Mutations in a minibinder against the putative arsenate reductase ArsC

The binder covered a surface of the putative arsenate reductase (ARSC2, arsC) formed by one face of a short helix and the neighbouring loops. All structures and outcomes described here were computed, and none has been tested experimentally.

Target sequence: MKSILFICTGNSARSIIAESIINKNYSKDFKAYSAGSNPSGKINPHIKEYLITKKYDISNLNSKNFNVFLKDKKIFDYVVTVCSSAHNEICPIWPNKNIIIHWDIKDPVKQIESLDLNKKSIDLIIDETYNILHRKITDWTQSEKNK

Starting binder, 94 residues: QDEVEIIVDIFEELEKEIKKLMKEKGLSEKLQAKILRVLQSILIIMVFYLLGNEEYRDVAEGLEELIKTFSEKELRKIIDIFKEALKEYIKKNQ

This is the structural model for those sequences.
């Protein structure tokens, strides 16, 4: 079983979604974790509601700094950064002891907060992010099987 | 007492102070992100070096020697020199 750390800025949306997809659908091969480079301290309420609706277990999800894993001296097999250059987000450099992967994913929280949106529009934004991450994970896990 | 825990704790404190200064100075979100990336990257490199990682070894050894060689007051002076030099460079290139 291989370990994966998903990193975004806030650890409130993108990395939380990615962690959830892996741990629900790929748990036989992978164990996922998430962290933020500048964590908000709370999972975004709209993301939390969306994941519950999709029947994900959210009981062990939280917003936290990657420093907690550094203190624990935890080494991951893969580190996946999902920071977006379009938002001027910059994830820190990780040494190559881990396999480093970068997916440039727009922050759904910034999209939701920048617009005065109803629930349906909010759900569509989150659904787009979810589907992108689900496809990235599907493609990546398929690629890992062929190695 | 654990070197990794000590370094992480020091960088957490430093990050809090730098965030406070950046906010007080009214720096753009883009510039704040760049500064935080540098700080966080240094922390990760140092932690991985302590755990036996050879990548960026020369950088990590240089940082370790700086910490061992200079007192806290001396390190503050070095940081102030960098800060003033950077201010002059930015002024000249605006």
């Amino acid at each position: 079983m291989k370990s994966i750390l998903f990193i975004c800025t806030g650890n409130s949306a993108r990395s939380i979604i990615a962690e959830s997809i892996i741990n629900k659908n790929y748990s036989k091969d992978f164990k996922a974790y998430s962290a933020g480079s500048n964590p908000s301290g709370k999972i975004n309420p709209h993301i939390k509601e969306y994941l519950i609706t999709k029947k994900y277990d959210i009981s062990n999800l939280n917003s936290k700094n990657f420093n907690v894993f550094l203190k624990d001296k935890k080494i991951f097999d893969y580190v996946v950064t999902v920071c977006s250059s379009a938002h001027n987000e910059i994830c820190p450099i990780w040494p190559n002891k881990n396999i480093i992967i970068h997916w440039d994913i727009k922050d759904p929280v910034k999209q939701i907060e920048s617009l005065d949106l109803n629930k349906k529009s909010i759900d569509l934004i989150i659904d787009e992010t979810y589907n992108i991450l689900h496809r990235k994970i599907t493609d990546w896990t398929q690629s890992e099987k062929n190695k | 007492q654990d070197e990794v825990e000590i370094i992480v704790d020091i960088f957490e404190e430093l990050e809090k102070e730098i965030k406070k200064l950046m906010k007080e100075k009214g720096l753009s979100e883009k510039l704040q992100a760049k500064i935080l990336r540098v700080l966080q990257s240094i922390l990760i490199i140092m932690v991985f070096y302590l755990l036996g990682n050879e990548e960026y070894r020369d950088v990590a050894e240089g940082l370790e020697e700086l910490i061992k060689t200079f007192s806290e007051k001396e390190l503050r002076k070095i940081i102030d020199i960098f800060k003033e030099a950077l201010k002059e460079y930015i002024k000249k290139n605006q």

On the target, the helix presented F66, N67, L70 and K71, and the loops supplied S37, N38, K73, I75 and a stretch from N88 to N96. The binder's helix 1 ran past the two lysines, helix 2 crossed the site, and helix 3 reached the long loop. Each variant was made from and compared with the baseline, the best design up to that point.

1. D9P and K19G, both in helix 1, lowered predicted affinity. D9 had formed a salt bridge with target K71, and K19 a hydrogen bond with target N38. Neither replacement held a steady contact, although binder N53 gained a hydrogen bond to target N96. Proline and glycine can also destabilize helices, so neither the responsible mutation nor the mechanism was isolated.

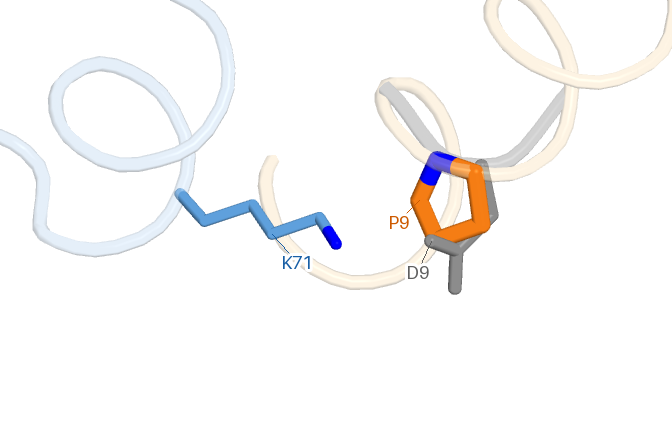
D9P near target K71, with the old side chain in gray, the new one in orange and target residues in blue. Throughout, dashed lines are the polar contacts of just the one model drawn; the text goes by what most predictions agree on, which may be fewer bonds.

2. I44H, in helix 2, caused a large predicted loss. I44 had packed against target F66, P92, W94 and P95, whereas the histidine variant could not be placed on the target with confidence. A polar ring probably suited this hydrophobic cluster poorly.

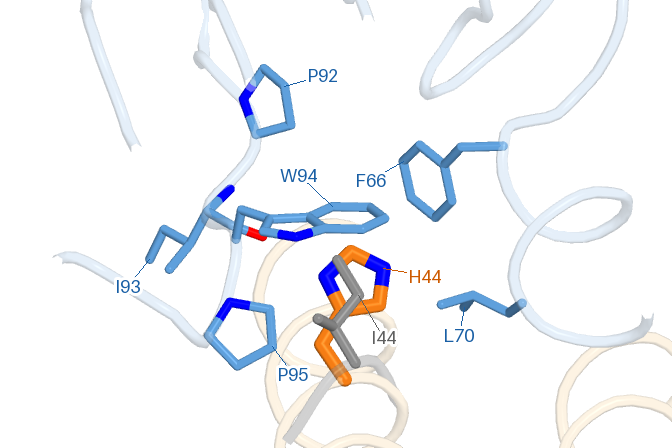
I44H with target F66, L70 and P92 to P95.

3. With V8P in helix 1 and K30L in helix 2, the variant was predicted to bind much worse. P8 still touched target N67 and K71, and L30 still touched target N88, so the contacts did not explain the result. Proline may have distorted helix 1, but neither mutation was tested alone.

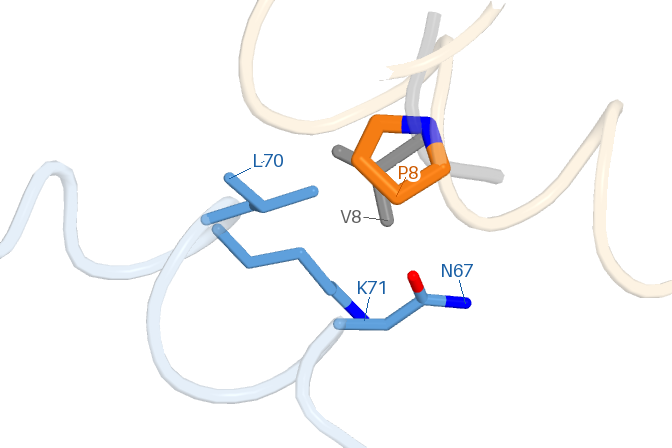
V8P with target N67, L70 and K71.

4. I44Q had a strongly negative predicted effect. Glutamine kept the contacts with target F66, W94 and P95 but lost P92, and a few contacts shifted elsewhere along helix 2. Burying an amide among nonpolar side chains probably cost more than the remaining packing returned.

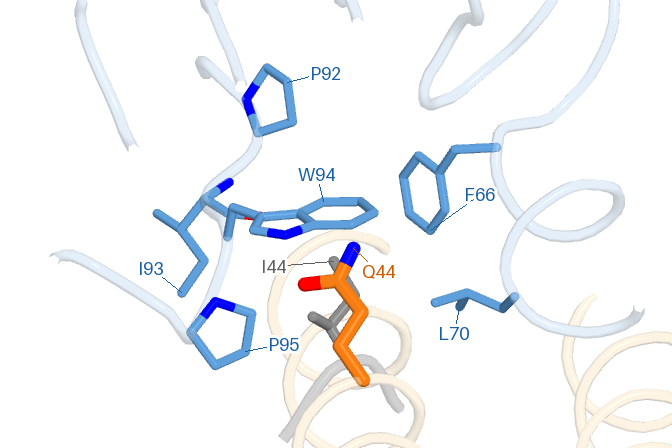
I44Q with target F66, L70 and P92 to P95.

5. F48M, in helix 2, left predicted affinity about the same. Methionine retained target I75 and P95 but lost W94, while binder L51 picked up I75. A flexible hydrophobic chain apparently could stand in for the ring. The mutation was not kept.

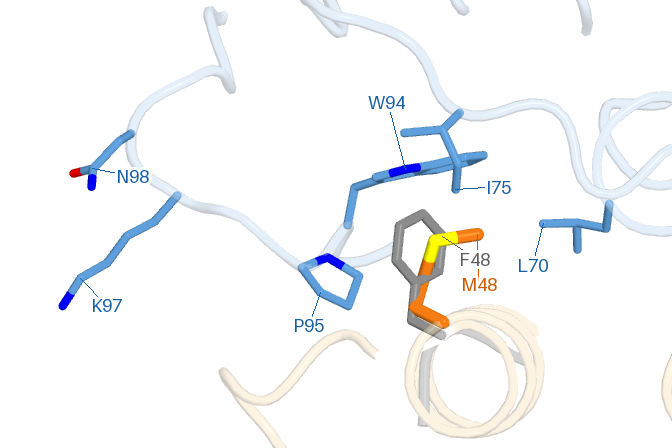
F48M with target L70, I75, W94 and P95.

6. R37K and F48M together, both in helix 2, produced essentially no predicted change. R37 had packed against target I90 and C91 and hydrogen-bonded to the C91 backbone, whereas K37 only grazed I90 to I93. M48 made only faint contact with target L70, W94 and P95. The arginine's hydrogen bond seemed dispensable, but the starting design remained the baseline.

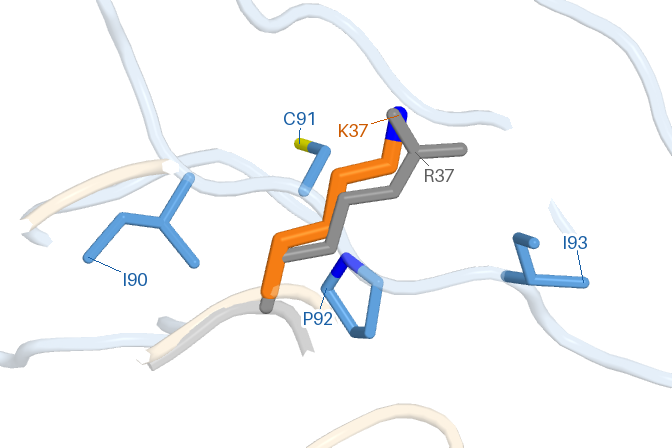
R37K with target I90 to I93.

7. E29K and R37K, both in helix 2, gave a predicted gain and were carried forward. E29 had had no stable partner, and K29 merely brushed target N88. K37 packed against target C91 and I93 without the arginine's hydrogen bond. In helix 3, E55 gained contact with target K97, V59 with W94, and D58 a hydrogen bond to the N96 backbone. The gain may have reflected a better seating of this helix and could not be assigned to either mutation.

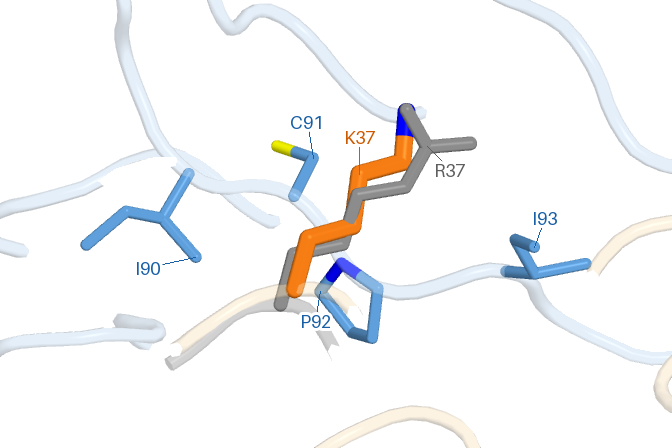
R37K beside target I90, C91, P92 and I93.

8. N53H, in the loop after helix 2, was predicted to be about neutral and was not kept. Histidine packed against target I75, which asparagine had only skimmed, but binder D58 lost its hydrogen bond to target N96. The two changes may have offset each other.

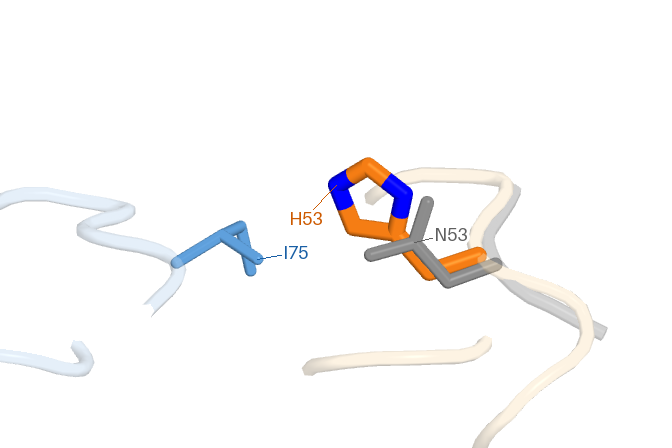
N53H with target I75.

9. The V59R variant, altered in helix 3, was expected to be a much weaker binder. Valine had packed against target I93, W94 and P95. Arginine contacted P95 and N96 instead, and binder D58 again lost its hydrogen bond. A long, charged side chain probably fitted badly against this nonpolar part of the loop.

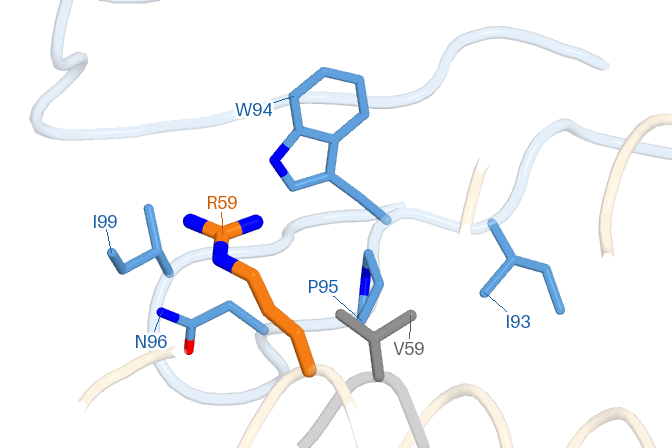
V59R with target I93 to N96.

10. Predicted affinity was lower with E12M, in helix 1. E12 had made both a hydrogen bond with target N67 and a salt bridge with K71. Methionine could supply neither and scarcely reached N67, which suggested that this edge of the site needed a polar, preferably acidic, partner.

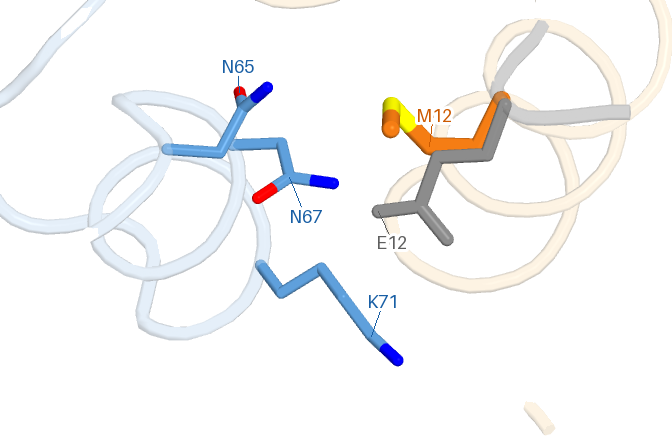
E12M with target N65, N67 and K71.

11. L51A, late in helix 2, led to a predicted loss. Leucine had rested against target K73, while alanine made no lasting contact. Lysine carries a long nonpolar stem beneath its charge, and leucine probably contributed by covering it.

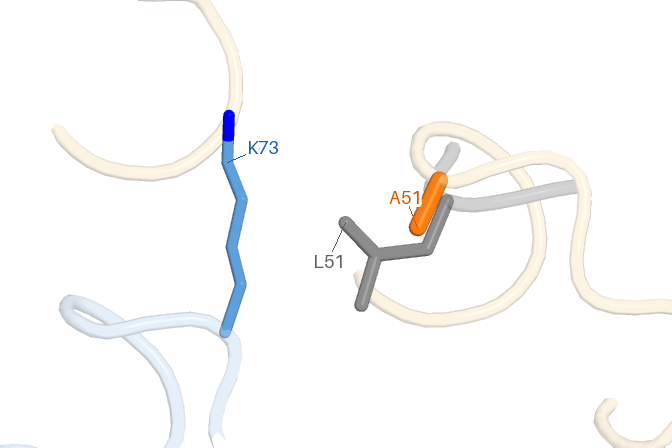
L51A with target K73.

12. F48Y was predicted to bind better and joined the baseline. In the preceding baseline, F48 had packed only against target P95, whereas tyrosine reached I75 as well. Binder Q40 gained contact with target P92, and D58 lost its hydrogen bond. Tyrosine preserved the aromatic surface, and its added hydroxyl may have suited the polar groups of the loop.

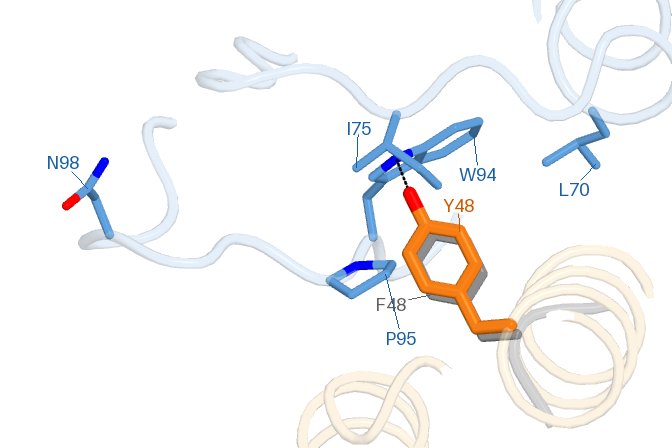
F48Y with target L70, I75, W94 and P95.

13. V47M, in helix 2, had a negative predicted effect. Both side chains packed against target L70, but binder I44 lost its contact with target P95, which binder D58 now touched. The longer methionine may have displaced helix 2 from its close fit.

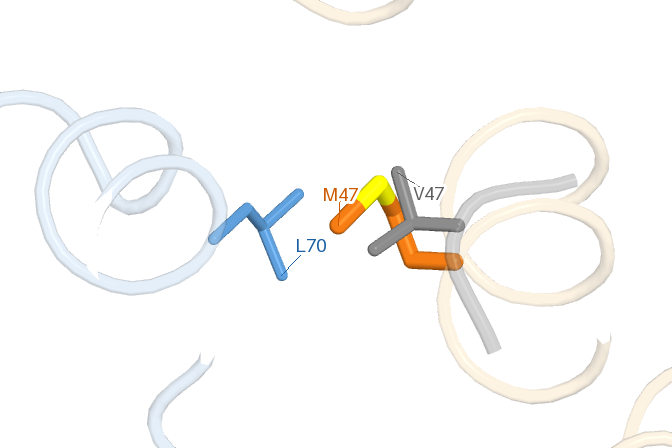
V47M with target L70.

14. I44M gave a variant expected to be a weaker binder. Methionine kept target F66, W94 and P95 and exchanged P92 for L70. Packing around target I90 rearranged, and binder E12 lost its bonds to target N67 and K71. The predicted loss was milder than with histidine or glutamine, suggesting that hydrophobicity helped but that isoleucine's branched shape also mattered.

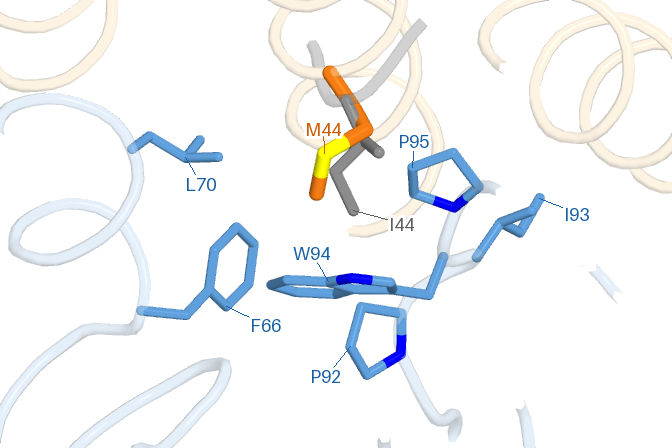
I44M with target F66, L70 and P92 to P95.

15. E5P, in helix 1, made little difference to predicted affinity and was not kept. Both residues only brushed target K71, and binder V8 gained contact with target L70. Proline was probably tolerated because the first turn of a helix does not need the backbone hydrogen that it lacks.

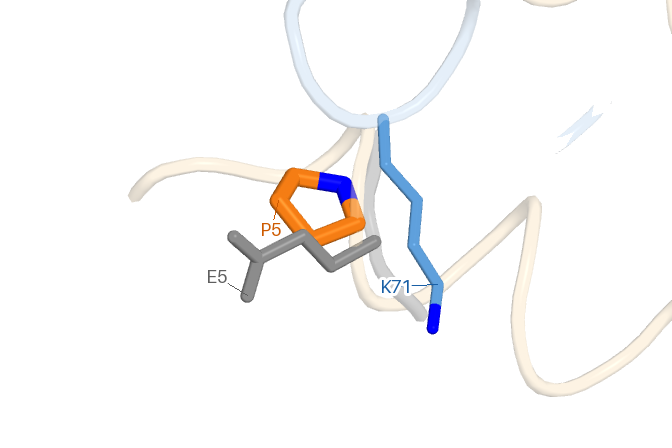
E5P with target K71.

16. With I44D, predicted affinity was far lower. No reliable bound arrangement emerged to replace isoleucine's packing against target F66, P92, W94 and P95. Aspartate would have brought a charge into a nonpolar cluster, which was probably costly.

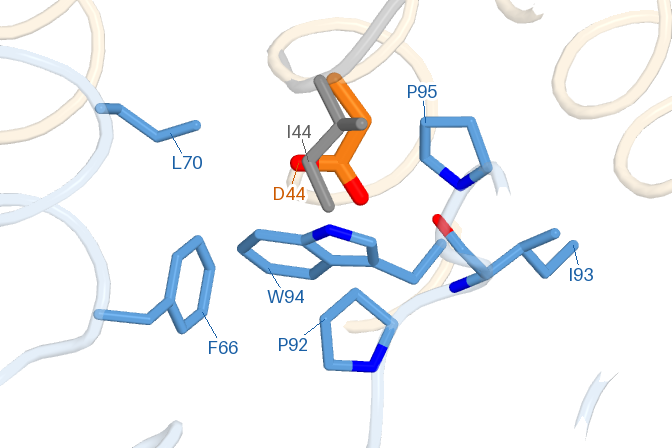
I44D, superposed on the baseline pose, with target F66, L70 and P92 to P95.

17. V59A raised predicted affinity and was retained. Alanine touched only target P95, giving up I93 and W94. Binder E55 gained contact with target N96, while binder S41 lost its packing against target I93. Added contact did not explain the gain. Taken with V59R, it suggested that space was tight and that a small side chain let helix 3 settle against the loop.

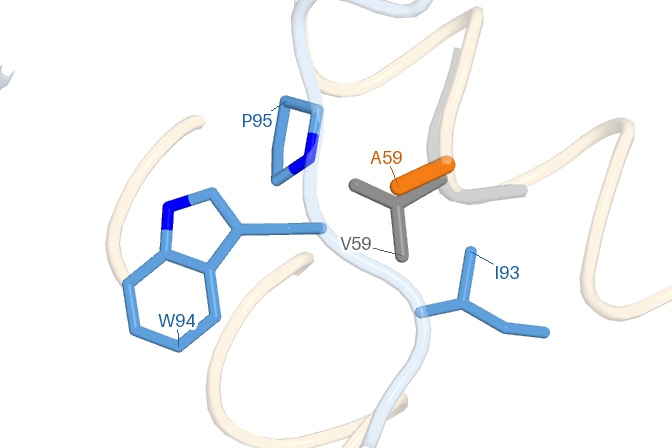
V59A with target I93, W94 and P95.

18. Q40T, in helix 2, was predicted to bind worse. Glutamine had hydrogen-bonded to the backbone of target S37 and packed against F66 and P92. Threonine kept only F66, probably because it was too short to span these partners. A new hydrogen bond from binder E55 to target N96 did not appear to compensate.

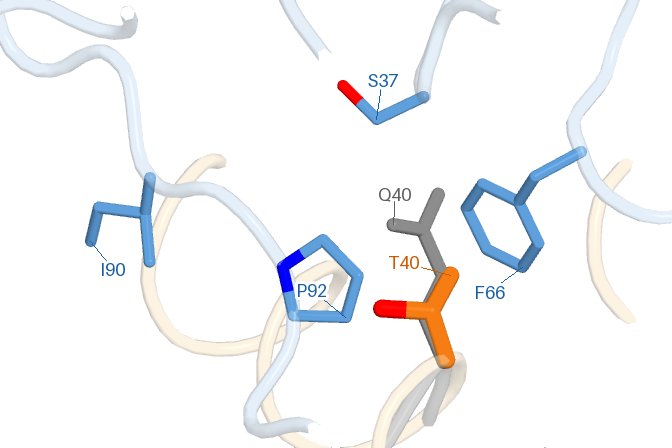
Q40T with target S37, F66, I90 and P92.

The best design was variant 17, which carried E29K, R37K, F48Y and V59A. It was predicted to bind far better than the starting design, and its interface was modelled with confidence.

Final binder: QDEVEIIVDIFEELEKEIKKLMKEKGLSKKLQAKILKVLQSILIIMVYYLLGNEEYRDAAEGLEELIKTFSEKELRKIIDIFKEALKEYIKKNQ

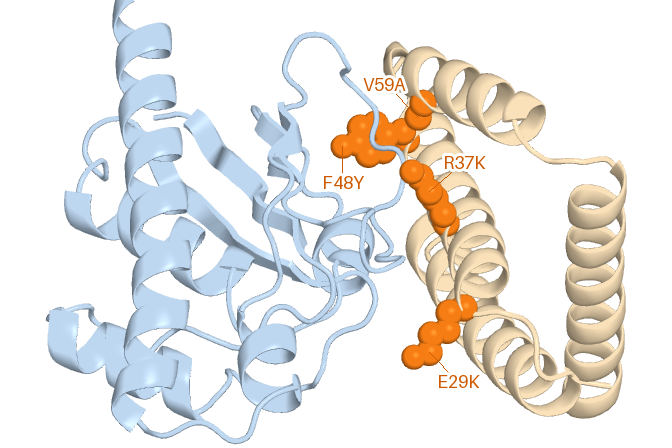
The final complex, with the target in pale blue, the binder in pale orange and the side chains that differ from the start as orange spheres.

Overall, the predictions favored a closely fitted hydrophobic centre on binder helix 2. Isoleucine at 44, against target F66, P92, W94 and P95, outperformed every replacement tried. Compact valine was preferred at 47, against target L70, and leucine at 51, against K73. Position 48 tolerated methionine but favored tyrosine, which in the final model packed against target I75 and P95 and hydrogen-bonded to W94. On helix 3, position 59 favored a small side chain facing target P95.

Around this centre, the predictions favored polar side chains with enough reach: glutamate at binder position 12 for target N67 and K71, and glutamine at 40 for the target S37 backbone. Lysines at binder positions 29 and 37 were supported only as a pair, as was the retention of D9 and K19. The predictions disfavored polar or charged residues at 44, extra length at 47, arginine at 59 and shortening at 40 or 51. Proline was tolerated at the start of helix 1, but both variants that placed it further in, each alongside a second mutation, were predicted to bind worse.